# Designing an antibody Fv against a plant gag-domain protein

The target is a retrotransposon gag domain-containing protein from Dorcoceras hygrometricum, possibly just one domain of it. The site is a mostly helical surface with an adjoining loop.

Target: MREMGVVISWESFRTTFHQEYTLESYYNTKEREFVNLVQGNLKVAEYARQFSSLLSYAPHVANQEWTKQSRFLRGLRPDLFQLVLAGSPSNYAEAVDRTIDI

Starting Fv: VH: QVQLQQSGADLVRPGASVKLSCTASGFDFYDDSMHWVKQRPEQGLEWIGRIILLVDDIKYAPKFQDKATLTADTSSNTAYLQLSSLTSEDTAVYYCGRGNILDSWGQGTTLTVSS VL: DIVMTQSQKLMSTSVGDRVSITCKASQIVSSWLAWYQQKPGQSPKPLIYLASTRHTGVPDRFTGSGSGTDFTLTINNVQSDDLADYFCLQNYRLPHTFGAGTKLELK

Here is the predicted structure of the unmutated complex.
């Protein structure tokens, strides 16, 4: 590890602080988008695409197969949710495959 | 209009490999899944596997795990089935089909493995 | 693997008849059961999915019923165009599996 006596100027501090704040705000926005994501009027494929895109901002969901599957299913329109709940898919990929064309 | 156009018939020698294609039109293959099915007169229809690009997932039936490889090329809207170490048991018609419910089927590719 | 059994290999019928083709699963597949029609030299054509939902364009004389393990495809008012092989598919658990088929022929 290179050890440097870093001189913190007012400009350097302001730039660093702004970058970190902006990045944290972006991630918080994406995490909230994930929490609020539902199929609504979307086709299942579009819902699934948005779900997959936002998963990287919710690692506690992305890393847990059952949680990921459950979150995806709970966001489906009610008639699909009831249908798939009765059929208990084995995992997230199977939940997606069952619902894309229905 | 949804269509799945498969590659033409092929005659190959035992031990070779072959790569069969299935090109989708009328829909974006990325937004669905592609399933592959083998048909022989005496053994009927057998599900080989499926690929889902949306979630980056590929699954195979156990008997095809060491025989088949599924790939896709989104730029050409084409799915591929590669069969390796061909034997006479691989002589069949191979179909691609759209989605879990197989709501559209390709015309089939006849593969003949002959010594 | 879930075994799908179509006990009737061949059924003879007449135009205008009502025919019932059965399919039994070795394990519960809920309603994840589909039916396909195949004529010689052609690829399978979809008829029914989710046990009882007709695909677009399928005549309503084709009806699917059942759930769990016992499923039936009923063809009312059989027409000569209905002479084909009929297969069930379970798409509930991997690997997906097909029945061996039932051939419908004219008496």
């Amino acid at each position: 590890m290179r050890e440097m006596g870093v001189v913190i100027s007012w400009e350097s501090f302001r730039t660093t602080f702004h970058q970190e704040y902006t990045l944290e705000s972006y991630y918080n926005t994406k995490e909230r988008e994930f929490v609020n994501l539902v199929q609504g009027n979307l086709k299942v494929a579009e819902y699934a695409r948005q779900f997959s895109s936002l998963l990287s901002y919710a690692p506690h969901v992305a890393n847990q197969e059952w949680t990921k599957q459950s979150r995806f299913l709970r966001g489906l329109r009610p008639d699909l949710f009831q249908l798939v709940l009765a059929g208990s898919p084995s995992n997230y990929a199977e939940a997606v495959d069952r619902t894309i064309d229905i | 209009q949804v269509q799945l156009q498969q590659s033409g018939a092929d005659l190959v020698r035992p031990g070779a490999s072959v790569k069969l294609s299935c090109t989708a039109s009328g829909f974006d293959f990325y937004d669905d899944s592609m399933h592959w099915v083998k048909q022989r007169p005496e053994q009927g229809l057998e599900w080989i596997g499926r690929i889902i690009l949306l979630v980056d997932d590929i699954k195979y039936a156990p008997k095809f795990q060491d025989k088949a490889t599924l790939t896709a090329d989104t730029s050409s809207n084409t799915a591929y089935l590669q069969l390796s170490s061909l034997t006479s048991e691989d002589t069949a018609v191979y179909y691609c089909g759209r989605g879990n419910i197989l709501d559209s089927w390709g015309q089939g590719t006849t593969l003949t493995v002959s010594s | 693997d879930i075994v799908m059994t179509q006990s009737q290999k061949l059924m003879s019928t007449s135009v205008g008849d009502r025919v019932s083709i059965t399919c039994k699963a070795s394990q519960i597949v809920s309603s994840w059961l589909a039916w396909y029609q195949q004529k010689p030299g052609q690829s399978p054509k979809p008829l029914i999915y989710l046990a009882s939902t007709r695909h677009t364009g399928v005549p309503d004389r084709f009806t699917g019923s059942g759930s769990g393990t016992d499923f039936t495809l009923t063809i009312n008012n059989v027409q000569s165009d209905d002479l084909a092989d009929y297969f069930c598919l379970q798409n509930y658990r991997l690997p997906h599996t097909f029945g061996a088929g039932t051939k419908l022929e004219l008496k």

Numbering runs sequentially along each chain. All structures and binding effects here are inferred by computation, not observed. Each candidate is built on and compared with the baseline, the best design so far.

## Target R49 and the loop around G87

Q: Is predicted binding impaired by VH L54F + VH I101V + VL Y92K?

A: Yes, severely. In the baseline, VH L54 lies against target R49, VH I101 against target D101, and VL Y92 against target G87. The lysine may be repelled by nearby target R98, but no reliable complex emerges to show this.

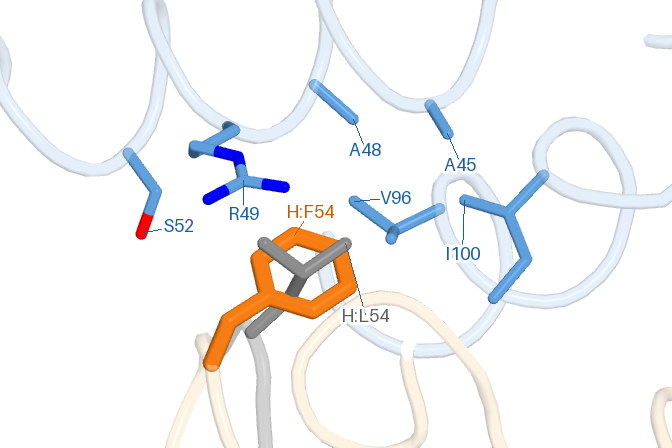
VH L54F near target R49 and S52, with the old side chain gray, the new one orange and target residues blue. Each close-up shows one of several predicted models, with close polar atoms joined by dashes; the discussion ignores those that don't recur across predictions.

Q: Is the VH D31N + VL Y49D + VL L50M variant a weaker or stronger partner?

A: Much weaker, predictions suggest. VH D31 forms a salt bridge with target R49, while VL L50 covers target L83 and I102. Framework residue VL Y49 grazes target I102, so aspartate there may put charge beside a hydrophobic patch. The variant's placement is too uncertain to tell.

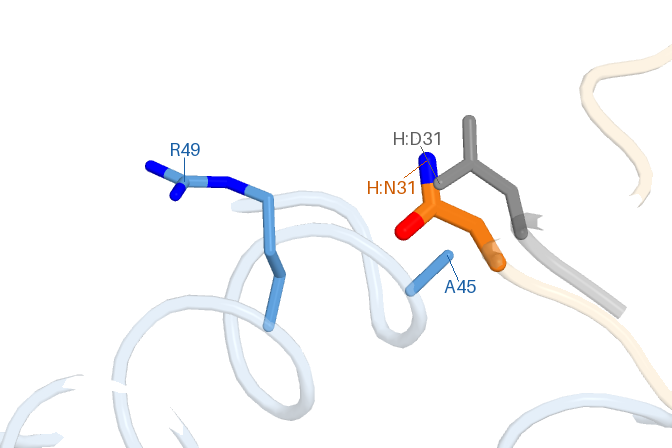
VH D31N beside target A45 and R49.

Q: Is the interaction likely to be reinforced by VH D32S + VL Y92D?

A: No, it is predicted to stay about the same. Serine removes a negative charge near target D101 but hardly reaches target I100. VL D92 trades contact with target G87 for a salt bridge to target R98, while VH R50 loses its bridge to target D97. These changes may cancel, and the starting design remains the baseline.

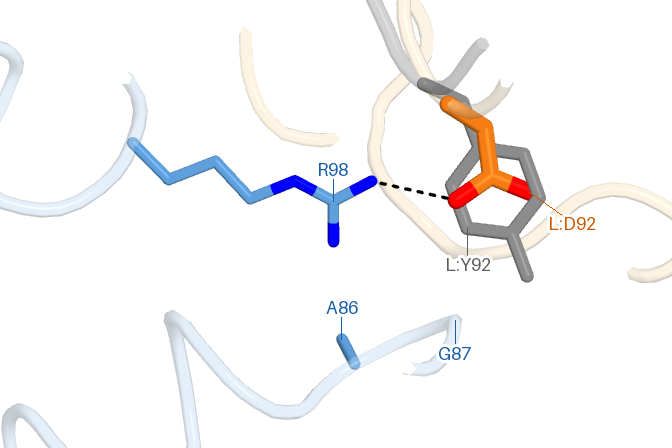
VL Y92D near target G87 and R98.

## The heavy chain around target D97 and D101

Q: Does VH D32Y + VH I101R + VL L50I impair predicted binding?

A: Not at all; it is enhanced. VH Y32 rests on target I100 and D101, replacing an acid that faced another acid. VH R101 adds hydrogen bonding to the backbone of target D101, and VL I50 keeps leucine's contacts. VH D28 also gains a salt bridge to target R49. Relief of repulsion plus closer packing plausibly helps, and all three substitutions enter the baseline.

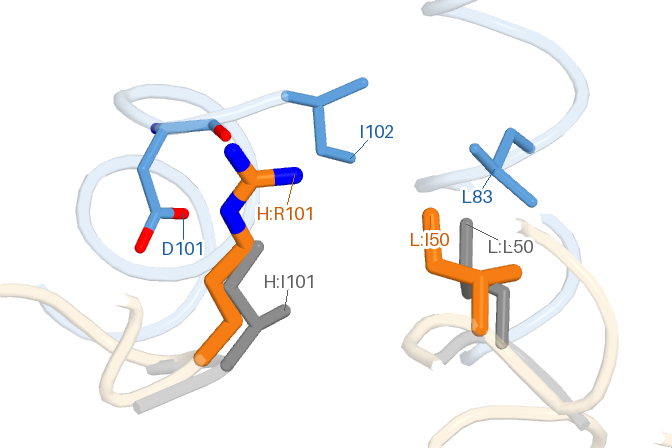
VL L50I and VH I101R beside target L83, D101 and I102.

Q: Does VH Y32R + VH R50K make a weaker or stronger partner?

A: Apparently neither, in the prediction. VH K50 keeps the salt bridges to target E94 and D97, suggesting that either positive side chain serves. VH R32 replaces the ring's packing with a hydrogen bond to the backbone of target I100. The baseline stays.

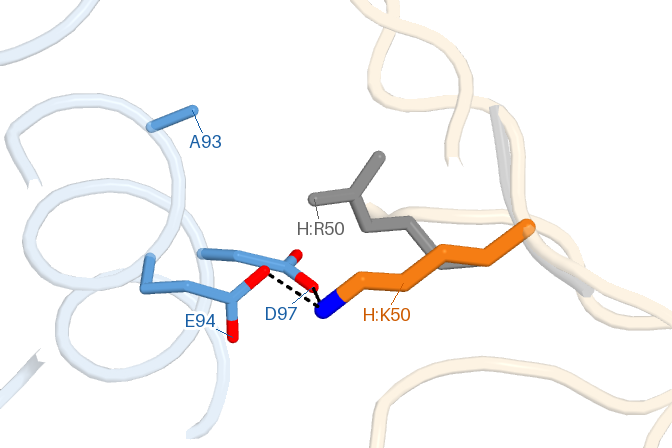
VH R50K facing target E94 and D97.

Q: Is the interaction likely to be reinforced by VH Y32L + VH N100D + VL L94A?

A: No, it is predicted to be badly undermined. Leucine preserves the packing on target I100 and D101, but VH D100 brings negative charge beside target D97 and loses the backbone hydrogen bond to target D101. VL A94 scarcely reaches target E94, which leucine covered. Repulsion and lost packing could both contribute.

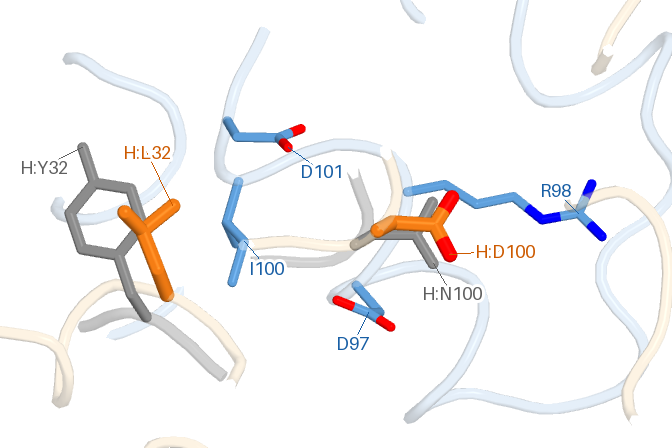
VH N100D and VH Y32L near target D97, I100 and D101.

Q: Is predicted binding impaired by VH Y32D + VH D103L + VL S30T?

A: Yes, it is impaired. VH L103 replaces a like charge near target D101 with packing, and VL T30 settles against target G87. However, VH D32 restores an acid beside target D101, and the bridge from VH D28 to target R49 disappears. Undoing the tyrosine may outweigh the gains.

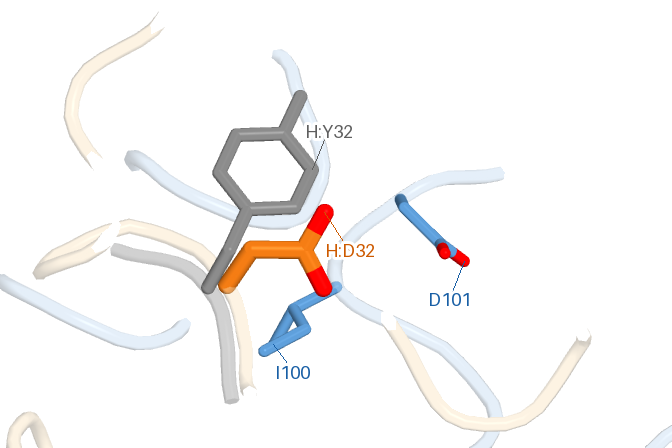
VH Y32D beside target I100 and D101.

Q: Is the VH D31P + VH N100D + VH R101E variant a weaker or stronger partner?

A: Far weaker, according to the model, which finds no dependable arrangement. VH N100 and R101 both hydrogen-bond to target D101 in the baseline, and acids here probably repel this already negative surface. Proline may also distort CDR-H1 where it meets target R49.

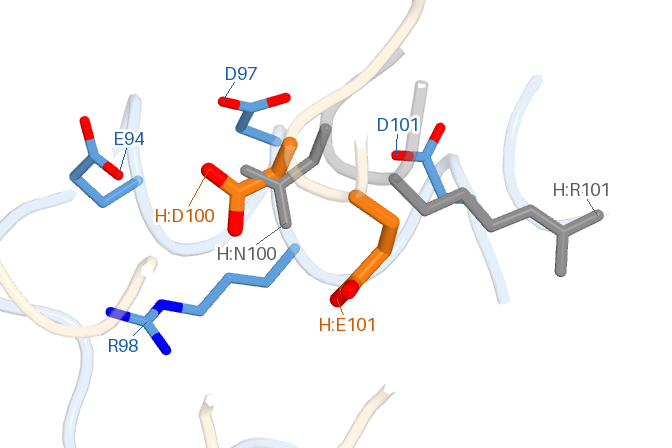
VH N100D and VH R101E near target D97, R98 and D101.

## The helical face and its flanking contacts

Q: Is the interaction likely to be reinforced by VH I52F + VH L53P + VL H96R?

A: Yes, the prediction is that it is reinforced. VL H96 only brushes target E94, whereas arginine forms salt bridges to target E94 and D97, a natural match for this acidic patch. VH F52 packs on target V96 and D97, where isoleucine met A93 and D97. VH position 53 makes no consistent contact either way. All three join the baseline, their separate contributions unresolved.

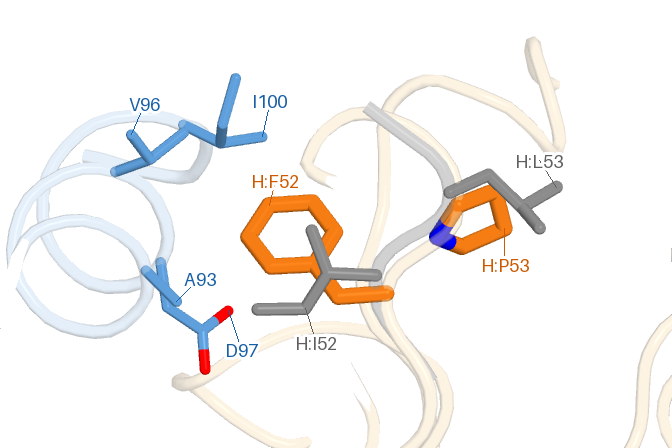
VH I52F and VH L53P near target A93, V96 and D97.

Q: Does VH D28S + VH R101P + VL R96G impair predicted binding?

A: Yes, drastically, leaving no trustworthy complex. The substitutions remove the side chains that bridge to target R49, hold target D101, and bridge to target E94 and D97, respectively. Proline also lacks a backbone NH to donate. Losing these polar anchors together is a plausible cause.

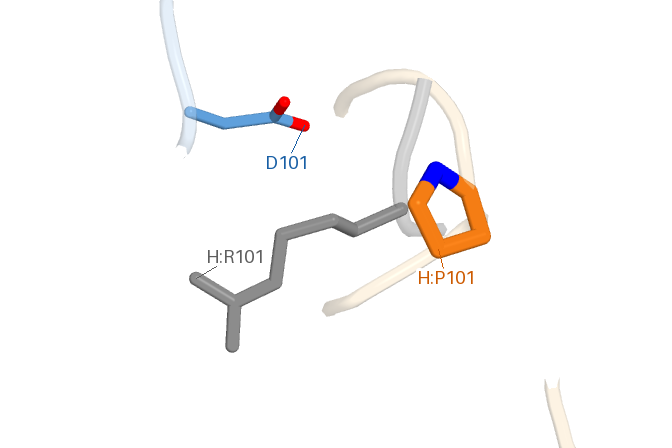
VH R101P beside target D101, laid onto the baseline's pose.

Q: Does VH Y30N + VH D31T + VH G99N give a weaker or stronger partner?

A: Weaker, the model indicates. VH T31 exchanges the salt bridge to target R49 for packing and a hydrogen bond, while VH N30 loses a glancing touch there. VH position 99 stays marginal, yet its neighbours VH N100 and R101 lose backbone hydrogen bonds to target D101. Replacing flexible glycine may have reshaped CDR-H3.

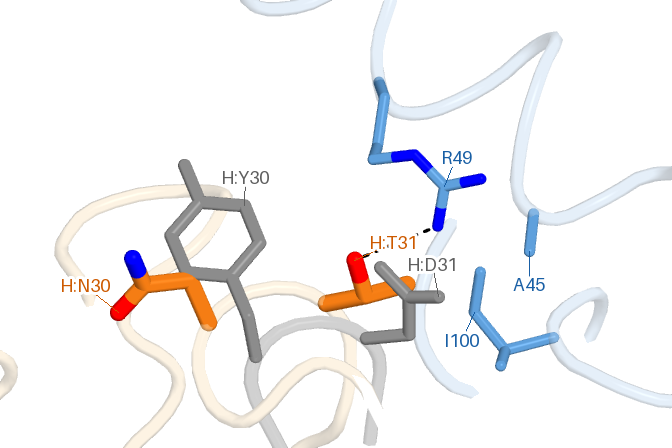
VH D31T and VH Y30N near target A45 and R49.

Q: Is the interaction likely to be reinforced by VH Y30F + VH N100V + VL R93L?

A: No, it is expected to suffer greatly. VH F30 loses only a faint contact with target R49, and VH V100 retains the backbone hydrogen bond to target D101. Leucine, however, cannot reproduce the hydrogen bonds from VL R93 to target S88 and S90, and VL R96 loses its bridge to target D97. A loosened CDR-L3 may be responsible.

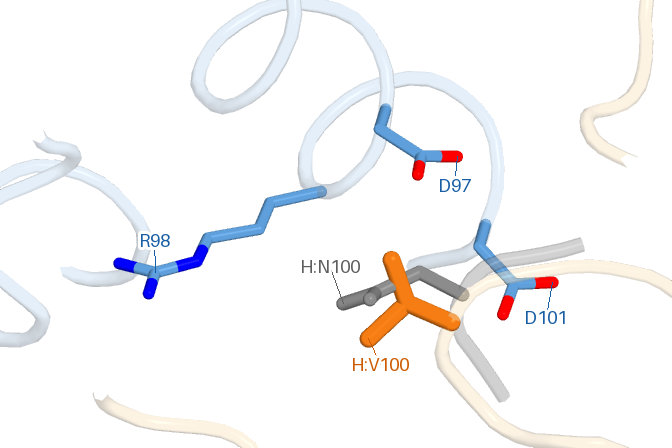
VH N100V among target D97, R98 and D101.

Q: Is predicted binding impaired by VH Y32Q + VL W32D + VL R96K?

A: Yes, heavily. VL D32 gains a salt bridge to target R98 but gives up tryptophan's packing on target V84 and R98 and its hydrogen bond to the backbone of target A86. VH Q32 hardly meets target I100. VL K96, though still positive, no longer engages target E94 or D97. Charge alone seems a poor replacement for shape and reach.

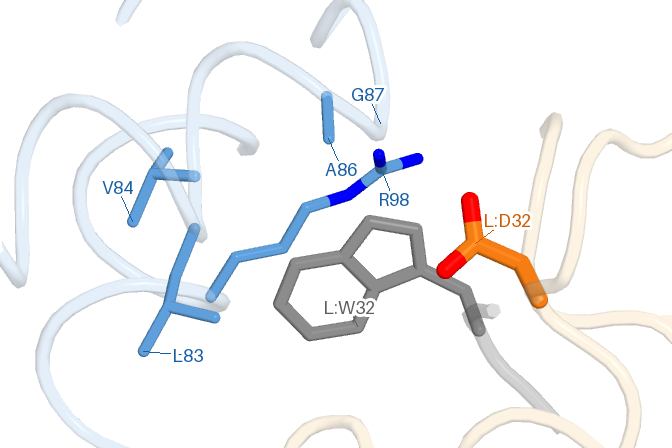
VL W32D near target V84, A86 and R98.

Q: Is the VH Y30R + VH R50P + VH L54R variant a weaker or stronger partner?

A: Much weaker, as modelled, with no credible docking. Proline cannot keep the salt bridges from VH R50 to target E94 and D97. VH Y30 grazes target R49 and VH L54 rests on neighbouring target A48, so both new arginines may meet a like charge.

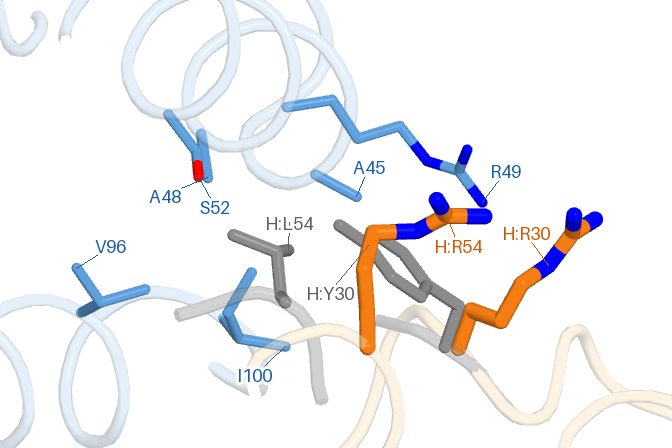
VH L54R and VH Y30R near target A48, R49 and S52, laid onto the baseline's pose.

## CDR-H1 and CDR-L3

Q: Is the interaction likely to be reinforced by VH D31V + VL Y92N?

A: Yes, it is predicted to be reinforced. VH V31 packs on target R49 instead of forming a salt bridge, perhaps affordable because VH D28 supplies one. VL N92 gives up tyrosine's packing but keeps the backbone hydrogen bond to target R98 and adds another through its side chain. VL R93 exchanges its bond to target S90 for one to the backbone of target G87. Both substitutions enter the baseline.

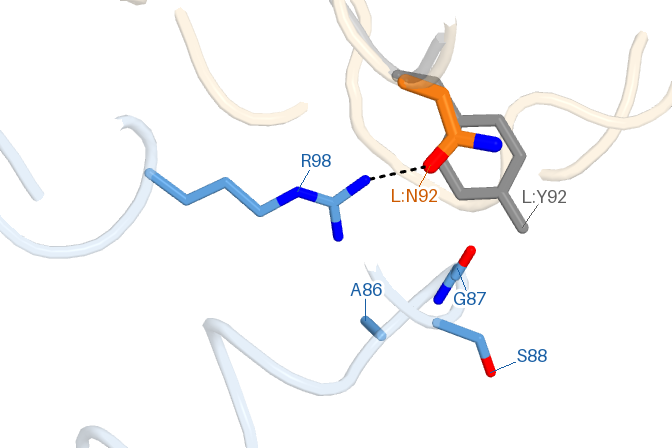
VL Y92N near target G87 and R98.

Q: Does VH S33I + VL R93H impair predicted binding?

A: Yes, sharply. Isoleucine replaces serine's hydrogen bond to target D97 with nonpolar packing, and VH R50 loses its bridge to that acid. The shorter histidine no longer reaches the backbone of target G87 and S88. Either loss could explain the drop, and the baseline stands.

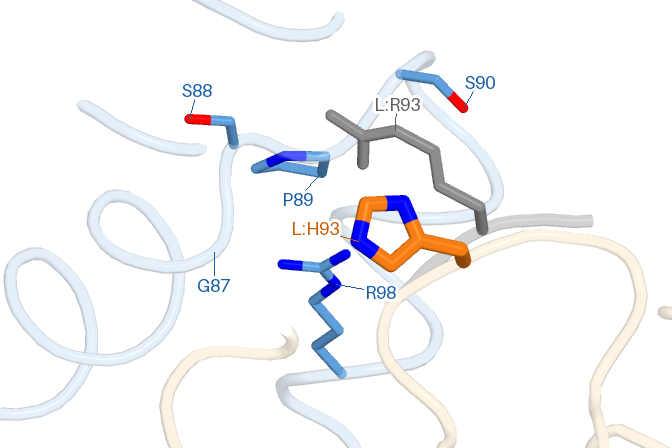
VL R93H beside target G87, S88 and R98.

## What the target favors

The best design carries VH D31V + D32Y + I52F + L53P + I101R and VL L50I + Y92N + H96R. It is predicted to bind far better than the start, with a confidently modelled interface.

Final Fv: VH: QVQLQQSGADLVRPGASVKLSCTASGFDFYVYSMHWVKQRPEQGLEWIGRIFPLVDDIKYAPKFQDKATLTADTSSNTAYLQLSSLTSEDTAVYYCGRGNRLDSWGQGTTLTVSS VL: DIVMTQSQKLMSTSVGDRVSITCKASQIVSSWLAWYQQKPGQSPKPLIYIASTRHTGVPDRFTGSGSGTDFTLTINNVQSDDLADYFCLQNNRLPRTFGAGTKLELK

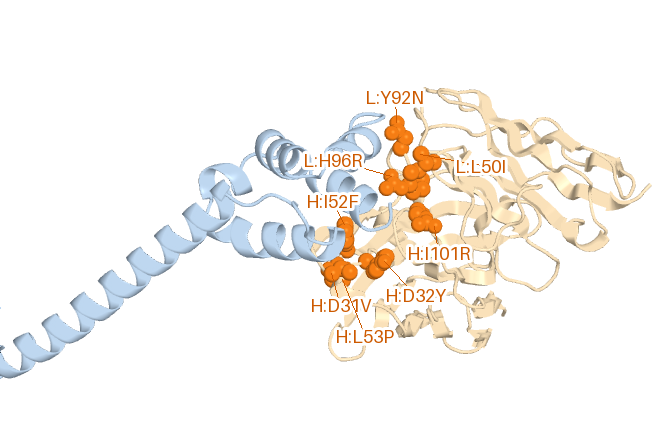
The final complex, with the target pale blue, the Fv pale orange and substituted side chains as orange spheres.

Because substitutions came in groups, individual preferences remain inferences. The predictions favor positive and polar groups facing target E94, D97 and D101: arginine or lysine at VH 50, arginine at VL 96 and VH 101, and serine at VH 33, with asparagine at VH 100.

Around that centre they favor packing, with VH Y32 on target I100, VH F52 and V55 on target V96, and VL W32 on target V84 and R98. At one edge, target R49 suits an acid at VH 28 with nonpolar neighbours at VH 31 and 54. At the other, VL N92 hydrogen-bonds to target R98 while VL R93 reaches the target loop's backbone.

The predictions discourage acids at VH 100 and 101, proline in place of a charged anchor, and shortening VL W32, R93 or R96.